# Side-chain requirements of a nanobody against a Lachnospiraceae nucleotidyltransferase domain

The target is a nucleotidyltransferase domain-containing protein from Lachnospiraceae, and the sequence used here may represent a single domain of it. The site addressed by the nanobody (VHH) spans helices, strands and loops, where aspartates lie among aromatic and aliphatic side chains.

Target sequence: MTSDEYFDAVKALLKQYDVKRAVLFGSRAKGTATPHSDFDIAVSGVEDIDGLRDAIYDIPSLFSTDIVDLDRPLSQNLREDIEQYGIQI

Starting nanobody: QVQLVESGGGLVQAGASLRLSCAASGSSLSSGVYKLGWYRQAPGKQRELVAAIRVRRDIPNYADSVKGRFTISRDRAKNMVYLQMNSLKPEDTAVYYCNFKLSRISGSGDSWGQGTQVTVSS

Here is the predicted structure of the unmutated complex.
């Protein structure tokens, strides 16, 4: 599974779980990712965030996604990274 | 801070087996870690991920080049990660590193060890 195929599968799950807002951040948003870099995605408006995490974990891939909940308090550095470099998806 | 120490490398003949170990020590090891991985780096090449465990469900995944030959496992109680390497080939020659990947919420970066050399002769 390529990183593009993996990312498409993740986006389909975001839609399935009715995610209100999703923001790609981290190395892939900054343009510093390597071919083996994981995904960092911040989400808001998700009723079943643990179910979303489980569904993403079940994707058969070496890639993984760190799901960050925007509806919880975030460190200033993390908030700034998301705001400055984040890409809505 | 998490410290990682790899061991179990060595010089072996093609077709042999080795088992790598990664010992983790330091402060908070259980919170925020979502993936454990073994990477390798051959001379003149970029570091590549060869095996990983997603910690929530202990689901292992492998690069195609090692699938069916390598097995990743862990012992949660001892904070140990293992890589069983069977049917070794000369192209498996590399320095092998373990890595604990932490969520950005934890505020900590990823942790890497110094690596262990694996050399497979023909």
């Amino acid at each position: 599974m390529t990183s593009d195929e993996y990312f498409d599968a993740v986006k389909a799950l975001l839609k399935q779980y009715d995610v209100k807002r999703a923001v790609l951040f981290g190395s892939r948003a900054k343009g510093t990712a390597t071919p083996h870099s994981d995904f960092d995605i911040a989400v808001s408006g998700v009723e079943d965030i643990d179910g979303l995490r489980d569904a993403i974990y079940d994707i058969p891939s070496l890639f993984s996604t760190d799901i960050v909940d925007l509806d919880r308090p975030l460190s200033q550095n993390l908030r700034e990274d998301i705001e400055q470099y984040g890409i809505q998806i | 801070q998490v410290q990682l120490v790899e061991s179990g490398g060595g010089l072996v003949q093609a077709g042999a087996s080795l088992r790598l170990s990664c010992a983790a020590s330091g402060s908070s090891l259980s919170s925020g870690v979502y993936k454990l991985g073994w990477y390798r780096q051959a001379p003149g090449k970029q570091r590549e991920l060869v095996a990983a465990i997603r910690v929530r469900r202990d689901i292992p995944n492998y690069a195609d080049s090692v699938k069916g030959r390598f097995t990743i496992s862990r012992d949660r109680a001892k904070n140990m990660v293992y890589l069983q390497m069977n049917s070794l080939k000369p192209e498996d020659t590399a320095v092998y590193y373990c890595n604990f990947k932490l969520s950005r919420i934890s505020g900590s970066g990823d942790s890497w060890g110094q690596g262990t050399q694996v050399t497979v002769s023909s």

All structures and outcomes described here are computed, and none has been measured experimentally. Residues are numbered sequentially along each chain, without an antibody numbering scheme. Each mutant is built from and compared with the reference, the best design up to that point.

## 1. Positions 34 and 59

Aspartate in place of Tyr34 in CDR1, with valine in place of Ile59 in CDR2, is computed to be neutral, so the starting design remains the reference. Tyr34 rests against target Asp66, whereas Asp34 forms a backbone hydrogen bond with target Tyr57. Binder position 59 loses its marginal contact with the target. The pose shifts and binder Arg54 changes some of its backbone partners, so gains and losses may cancel.

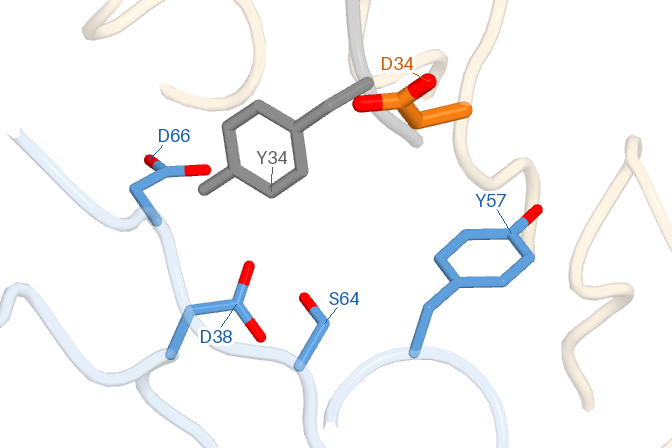
Aspartate in place of Tyr34, with the old side chain gray, the new one orange, and target Asp38, Tyr57, Ser64 and Asp66 blue. In every panel, a dashed line is a polar contact in that particular model; some don't hold up in repeat predictions, and the text doesn't count them.

## 2. Position 35

Leucine in place of Lys35 in CDR1 underperforms in silico. The lysine forms a salt bridge with target Asp38, donates a hydrogen bond to the backbone of target Leu62 and lies against target Ser64. Leucine can make neither polar interaction, which may be why the mutant cannot be placed reliably on the target.

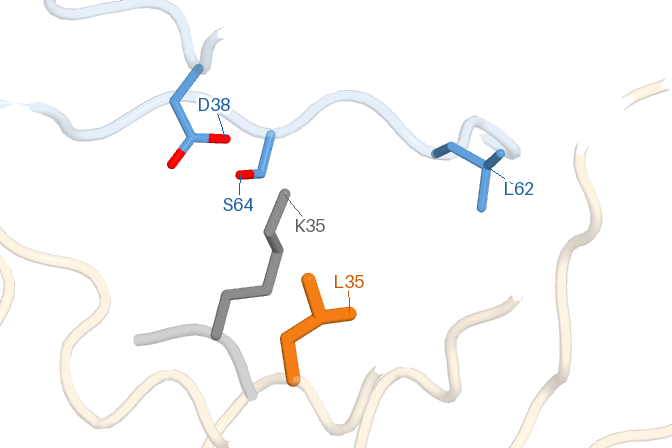
Leucine in place of Lys35, with target Asp38, Leu62 and Ser64.

## 3. Position 105

With aspartate in place of Ile105 in CDR3, the nanobody is expected to be a weaker binder. The isoleucine makes a hydrophobic contact with target Val68, while the mutant's binding mode is uncertain. A carboxylate is probably costly to desolvate beside this nonpolar side chain.

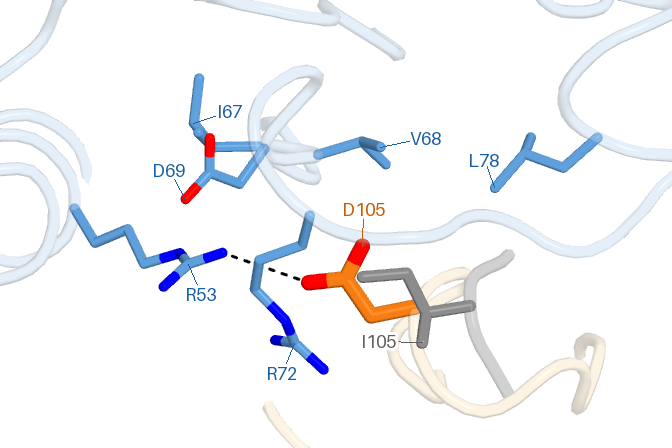
Aspartate in place of Ile105, with target Val68 and surrounding residues including Ile67, Asp69 and Leu78.

## 4. Positions 35 and 56

Glutamate in place of Lys35, combined with tyrosine in place of Arg56 in CDR2, is computed to be unfavorable. In the reference, Lys35 pairs with target Asp38, and Arg56 with target Asp50 and Asp54. The mutant lacks both positive charges and yields no dependable complex. Repulsion between Glu35 and target Asp38 is a plausible cause, although the two mutations are not separated here.

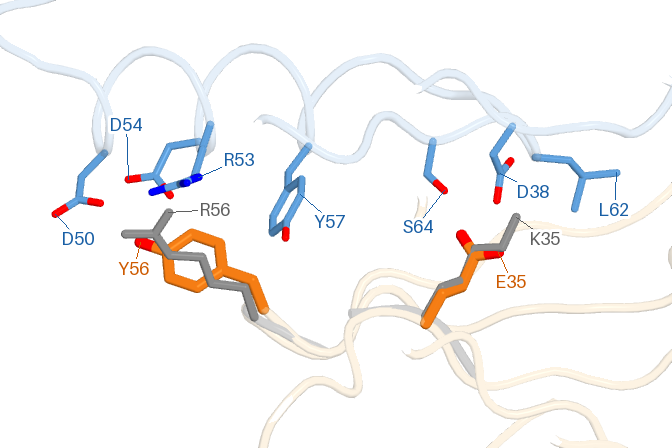
Glutamate in place of Lys35 and tyrosine in place of Arg56, laid onto the earlier pose, with target residues including Asp38, Asp50, Asp54 and Tyr57.

## 5. Positions 59 and 104

The mutant with tyrosine in place of Ile59 and leucine in place of Arg104 underperforms in silico. Binder Ile59 only grazes the target, but Arg104 in CDR3 lies against target Phe25 and Leu78, forms a salt bridge with target Asp81 and makes a backbone hydrogen bond with target Asp66. The mutant's orientation is unresolved. Losing the arginine seems the likelier cause, though the tyrosine may contribute.

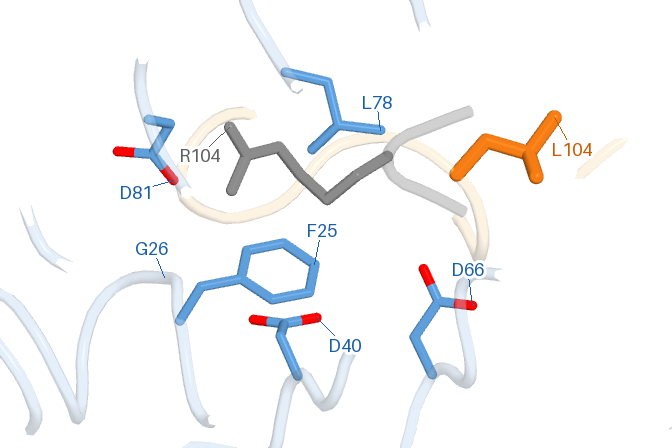
Leucine in place of Arg104, with target residues including Phe25, Asp66, Leu78 and Asp81.

## 6. Position 104

Threonine in place of Arg104, on its own, is expected to give a weaker binder. No reliable pose emerges. Arginine offers both a long aliphatic stem for target Phe25 and Leu78 and a terminal charge for target Asp81. Neither threonine nor leucine has that reach or charge, which would account for both results.

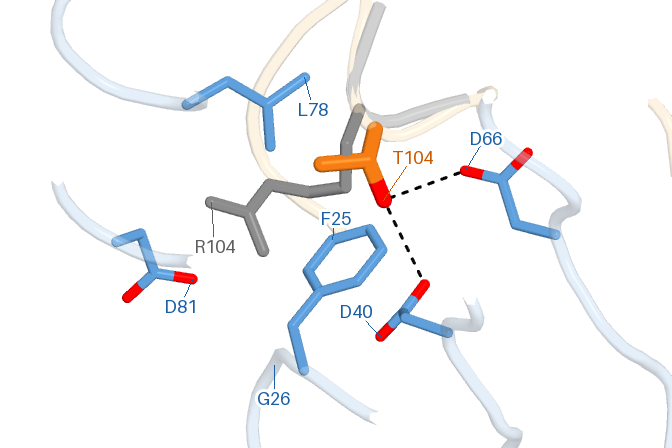
Threonine in place of Arg104, with target residues including Phe25, Asp66, Leu78 and Asp81.

## 7. Positions 57 and 105

Tyrosine in place of Arg57 in CDR2, together with leucine in place of Ile105, is computed to be unfavorable. The first mutation removes the charge that pairs with target Asp58, and the second reshapes the side chain that meets target Val68. The modelled complex is too uncertain to show which matters more.

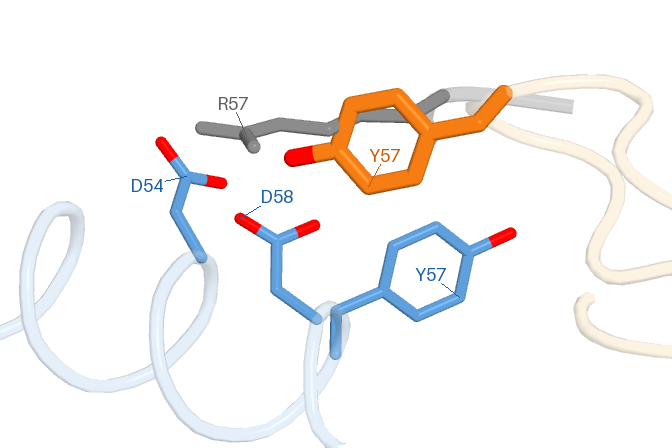
Tyrosine in place of binder Arg57, with target Asp54, Tyr57 and Asp58.

## 8. Positions 54 and 56

The mutant with lysine in place of Arg54 and tyrosine in place of Arg56, both in CDR2, outperforms the starting design in silico and becomes the reference. Arg54 donates hydrogen bonds to the target backbone at Tyr57, Ile59, Ser61 and Phe63, and Lys54 retains those to Ile59 and Ser61. Tyr56 gives up the arginine's salt bridges and lies against target Asp54 and Tyr57. Elsewhere, binder Tyr34 gains a hydrogen bond to target Asp38 and contact with target Ser64, while binder Lys101 loses its salt bridge to that aspartate.

The compact ammonium group of lysine may suit this cluster of backbone carbonyls, but neither mutation can be credited alone.

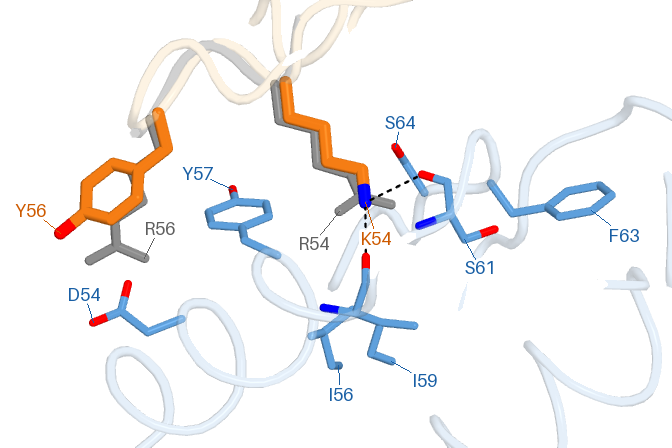
Lysine in place of Arg54 and tyrosine in place of Arg56, with target residues including Asp54, Tyr57, Ile59, Ser61 and Phe63.

## 9. Positions 35 and 105

Valine in place of Lys35, with leucine in place of Ile105, is expected to weaken binding relative to the new reference. Leu105 preserves the contact with target Val68, but Val35 only brushes target Ser64 and has no polar link to target Asp38 or Leu62. Binder Lys101 regains its salt bridge to target Asp38, apparently without compensating. The contacts point to position 35, although leucine at 105 is not tested alone.

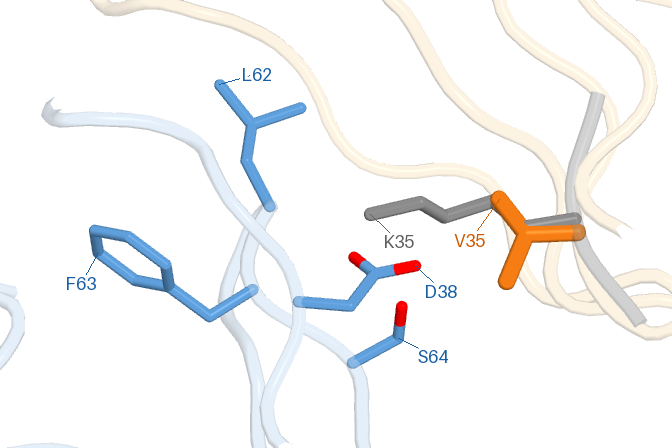
Valine in place of Lys35, with target Asp38, Leu62, Phe63 and Ser64.

## 10. Positions 54 and 61

Isoleucine in place of both Lys54 and Asn61 in CDR2 is computed to be strongly unfavorable. In the reference, Lys54 bonds to the backbone of target Ile59 and Ser61, and Asn61 sits against target Ser61 and Leu62. The mutant has no well-defined placement. Branched hydrocarbon side chains would presumably cover this target loop without satisfying its carbonyls, though the share of each mutation is unknown.

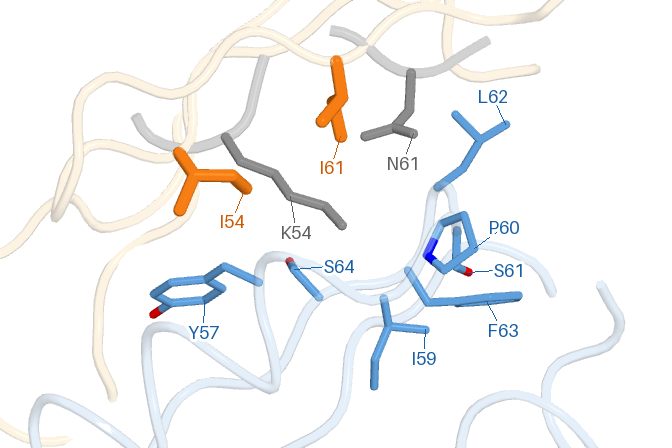
Isoleucine in place of Lys54 and Asn61, with target Tyr57 and Ile59 through Ser64.

## 11. Position 35

Leucine in place of Lys35, now alongside Lys54 and Tyr56, underperforms in silico by a wide margin. Once more the nanobody cannot be positioned with confidence. The recurrence in a second background suggests that the lysine's bonds to target Asp38 and the target Leu62 backbone remain important after the changes in CDR2.

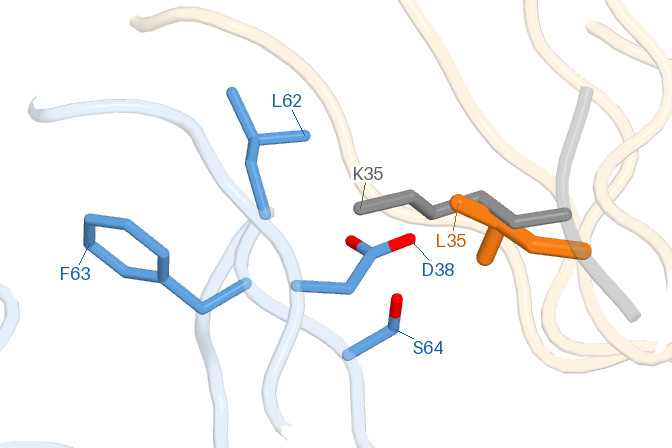
Leucine in place of Lys35, with target Asp38, Leu62, Phe63 and Ser64.

## 12. Position 103

With phenylalanine in place of Ser103 in CDR3, the nanobody is expected to be a weaker binder. The serine forms a hydrogen bond with target Asp66. A phenyl ring cannot replace that bond and may crowd the site, although the mutant's geometry is too uncertain to confirm this.

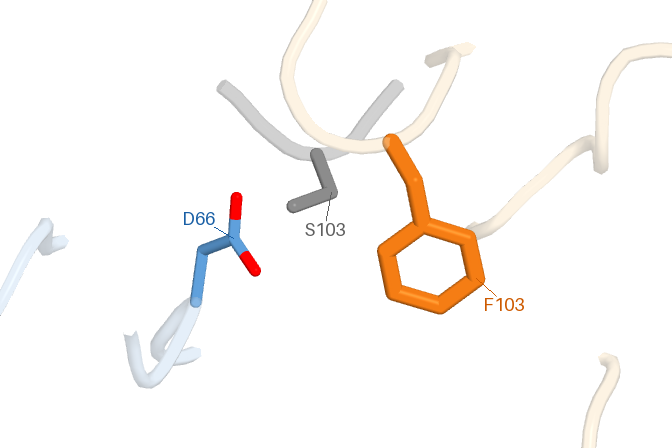
Phenylalanine in place of Ser103, with target Asp66.

## 13. Position 56

Tryptophan in place of Tyr56 performs on a par with the reference in silico and is not carried forward. Either ring rests against target Asp54 and Tyr57, so the larger one seems to add little. Binder Lys54 gains contact with target Tyr57, and target Asp38 trades its hydrogen bond from binder Tyr34 for a salt bridge with binder Lys101.

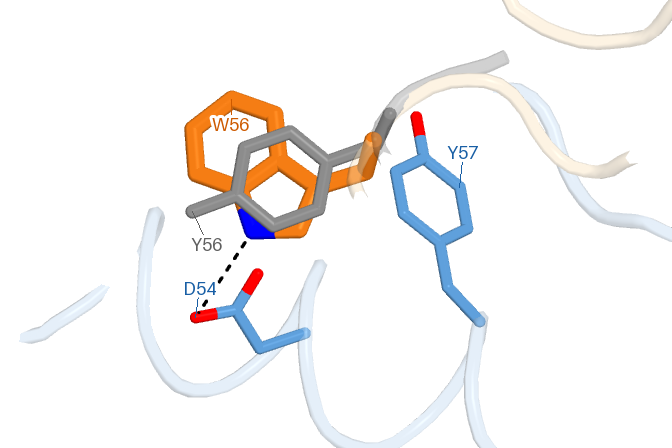
Tryptophan in place of Tyr56, with target Asp54 and Tyr57.

## 14. Position 55

Glycine in place of Val55 in CDR2 is computed to be favorable, and this mutant becomes the reference. The valine has no persistent target contact and the glycine only skims target Tyr57, so the effect appears indirect. Binder Tyr34 and Lys54 both settle against target Tyr57, and Tyr34 also reaches target Thr65 while losing its hydrogen bond to target Asp38. Binder Tyr56 loses its packing against target Asp54 and Tyr57. Glycine's small size and backbone freedom may let neighboring side chains seat more closely.

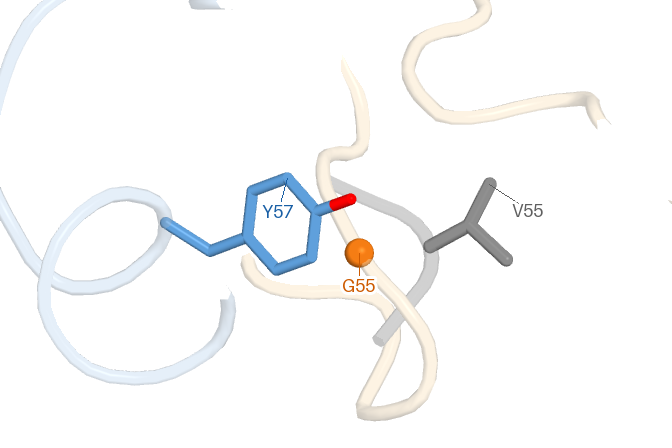
Glycine in place of Val55, with the old binder laid onto the new pose beside target Tyr57.

## 15. Position 103

Lysine in place of Ser103 underperforms in silico. The hydrogen bond to target Asp66 gives way to glancing contact with target Tyr57 and Asp66. The adjacent binder Arg104 also loses its interactions with target Phe25, Leu78 and Asp81. As with phenylalanine, size is the likely problem, and a charge complementary to the aspartate does not overcome it.

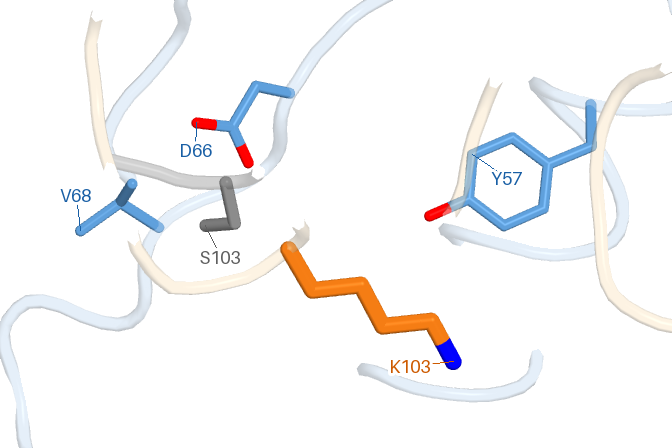
Lysine in place of Ser103, with target Tyr57, Asp66 and Val68.

## 16. Position 61

Valine in place of Asn61 is computed to be unfavorable. Both side chains contact target Ser61 and Leu62, but in the current reference the asparagine also forms a hydrogen bond to the backbone of that serine. Valine loses this bond, and binder Lys54 loses contact with target Ser64. Packing alone seems to serve this loop less well than packing with a polar partner.

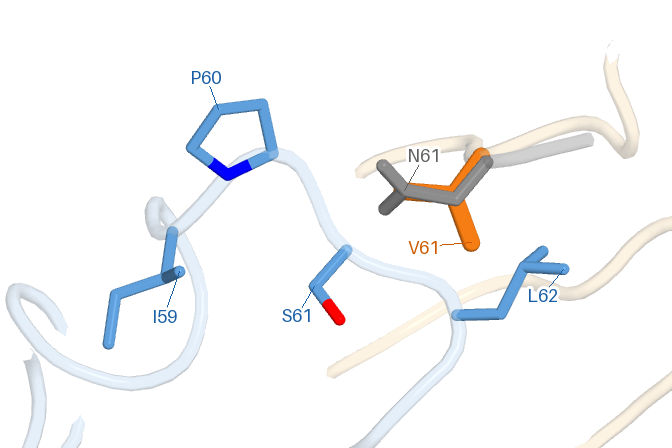
Valine in place of Asn61, with target Ile59, Pro60, Ser61 and Leu62.

## 17. Position 56

Arginine in place of Tyr56 is expected to give a stronger binder, and the mutant becomes the reference. With glycine at position 55, the tyrosine makes only faint contact with target Tyr57. Arginine, the starting residue, lies along target Asp54 and forms a salt bridge with it, which probably explains the gain. This hints that lysine drives the improvement in mutant 8, although the backgrounds differ.

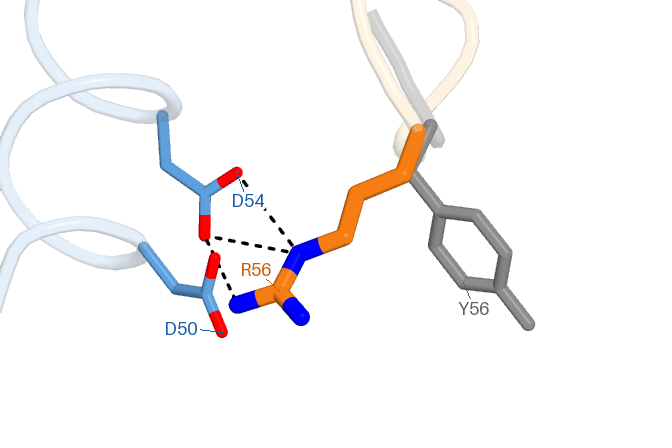
Arginine in place of Tyr56, with target Asp50 and Asp54.

## The final design and the preferences of the site

Mutant 17 is the best design overall and far outperforms the starting nanobody in silico. Its net mutations are lysine in place of Arg54 and glycine in place of Val55, and its interface is predicted with confidence.

Final sequence: QVQLVESGGGLVQAGASLRLSCAASGSSLSSGVYKLGWYRQAPGKQRELVAAIKGRRDIPNYADSVKGRFTISRDRAKNMVYLQMNSLKPEDTAVYYCNFKLSRISGSGDSWGQGTQVTVSS

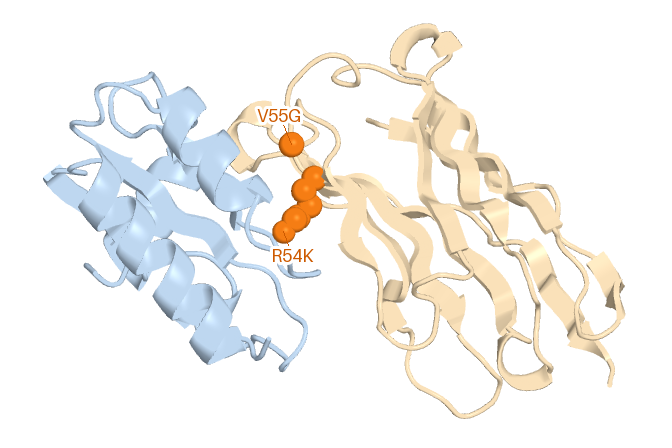
The final complex, with the target pale blue, the binder pale orange and the side chains that differ from the start as orange spheres.

The predictions favor a binder that meets the target's aspartates with positive charges. Binder Lys35 and Lys101 pair with target Asp38, Arg56 with target Asp54, Arg57 with target Asp58, and Arg104 with target Asp81 while also covering target Phe25 and Leu78. Single mutations support Lys35, Arg56 and Arg104, whereas Arg57 is changed only in a pair and Lys101 is untested.

Along the target loop from Ile59 to Ser64, the predictions favor hydrogen-bond donors at binder positions 35, 54 and 61, with glycine at 55. Binder Tyr34 and framework Leu49 supply packing, and the small hydroxyl side chain of Ser103 suits target Asp66. The changes computed to be worth avoiding are aliphatic or acidic residues at binder position 35, branched hydrophobic residues facing the target loop, bulk at 103, shorter uncharged residues at 104 and aspartate at 105.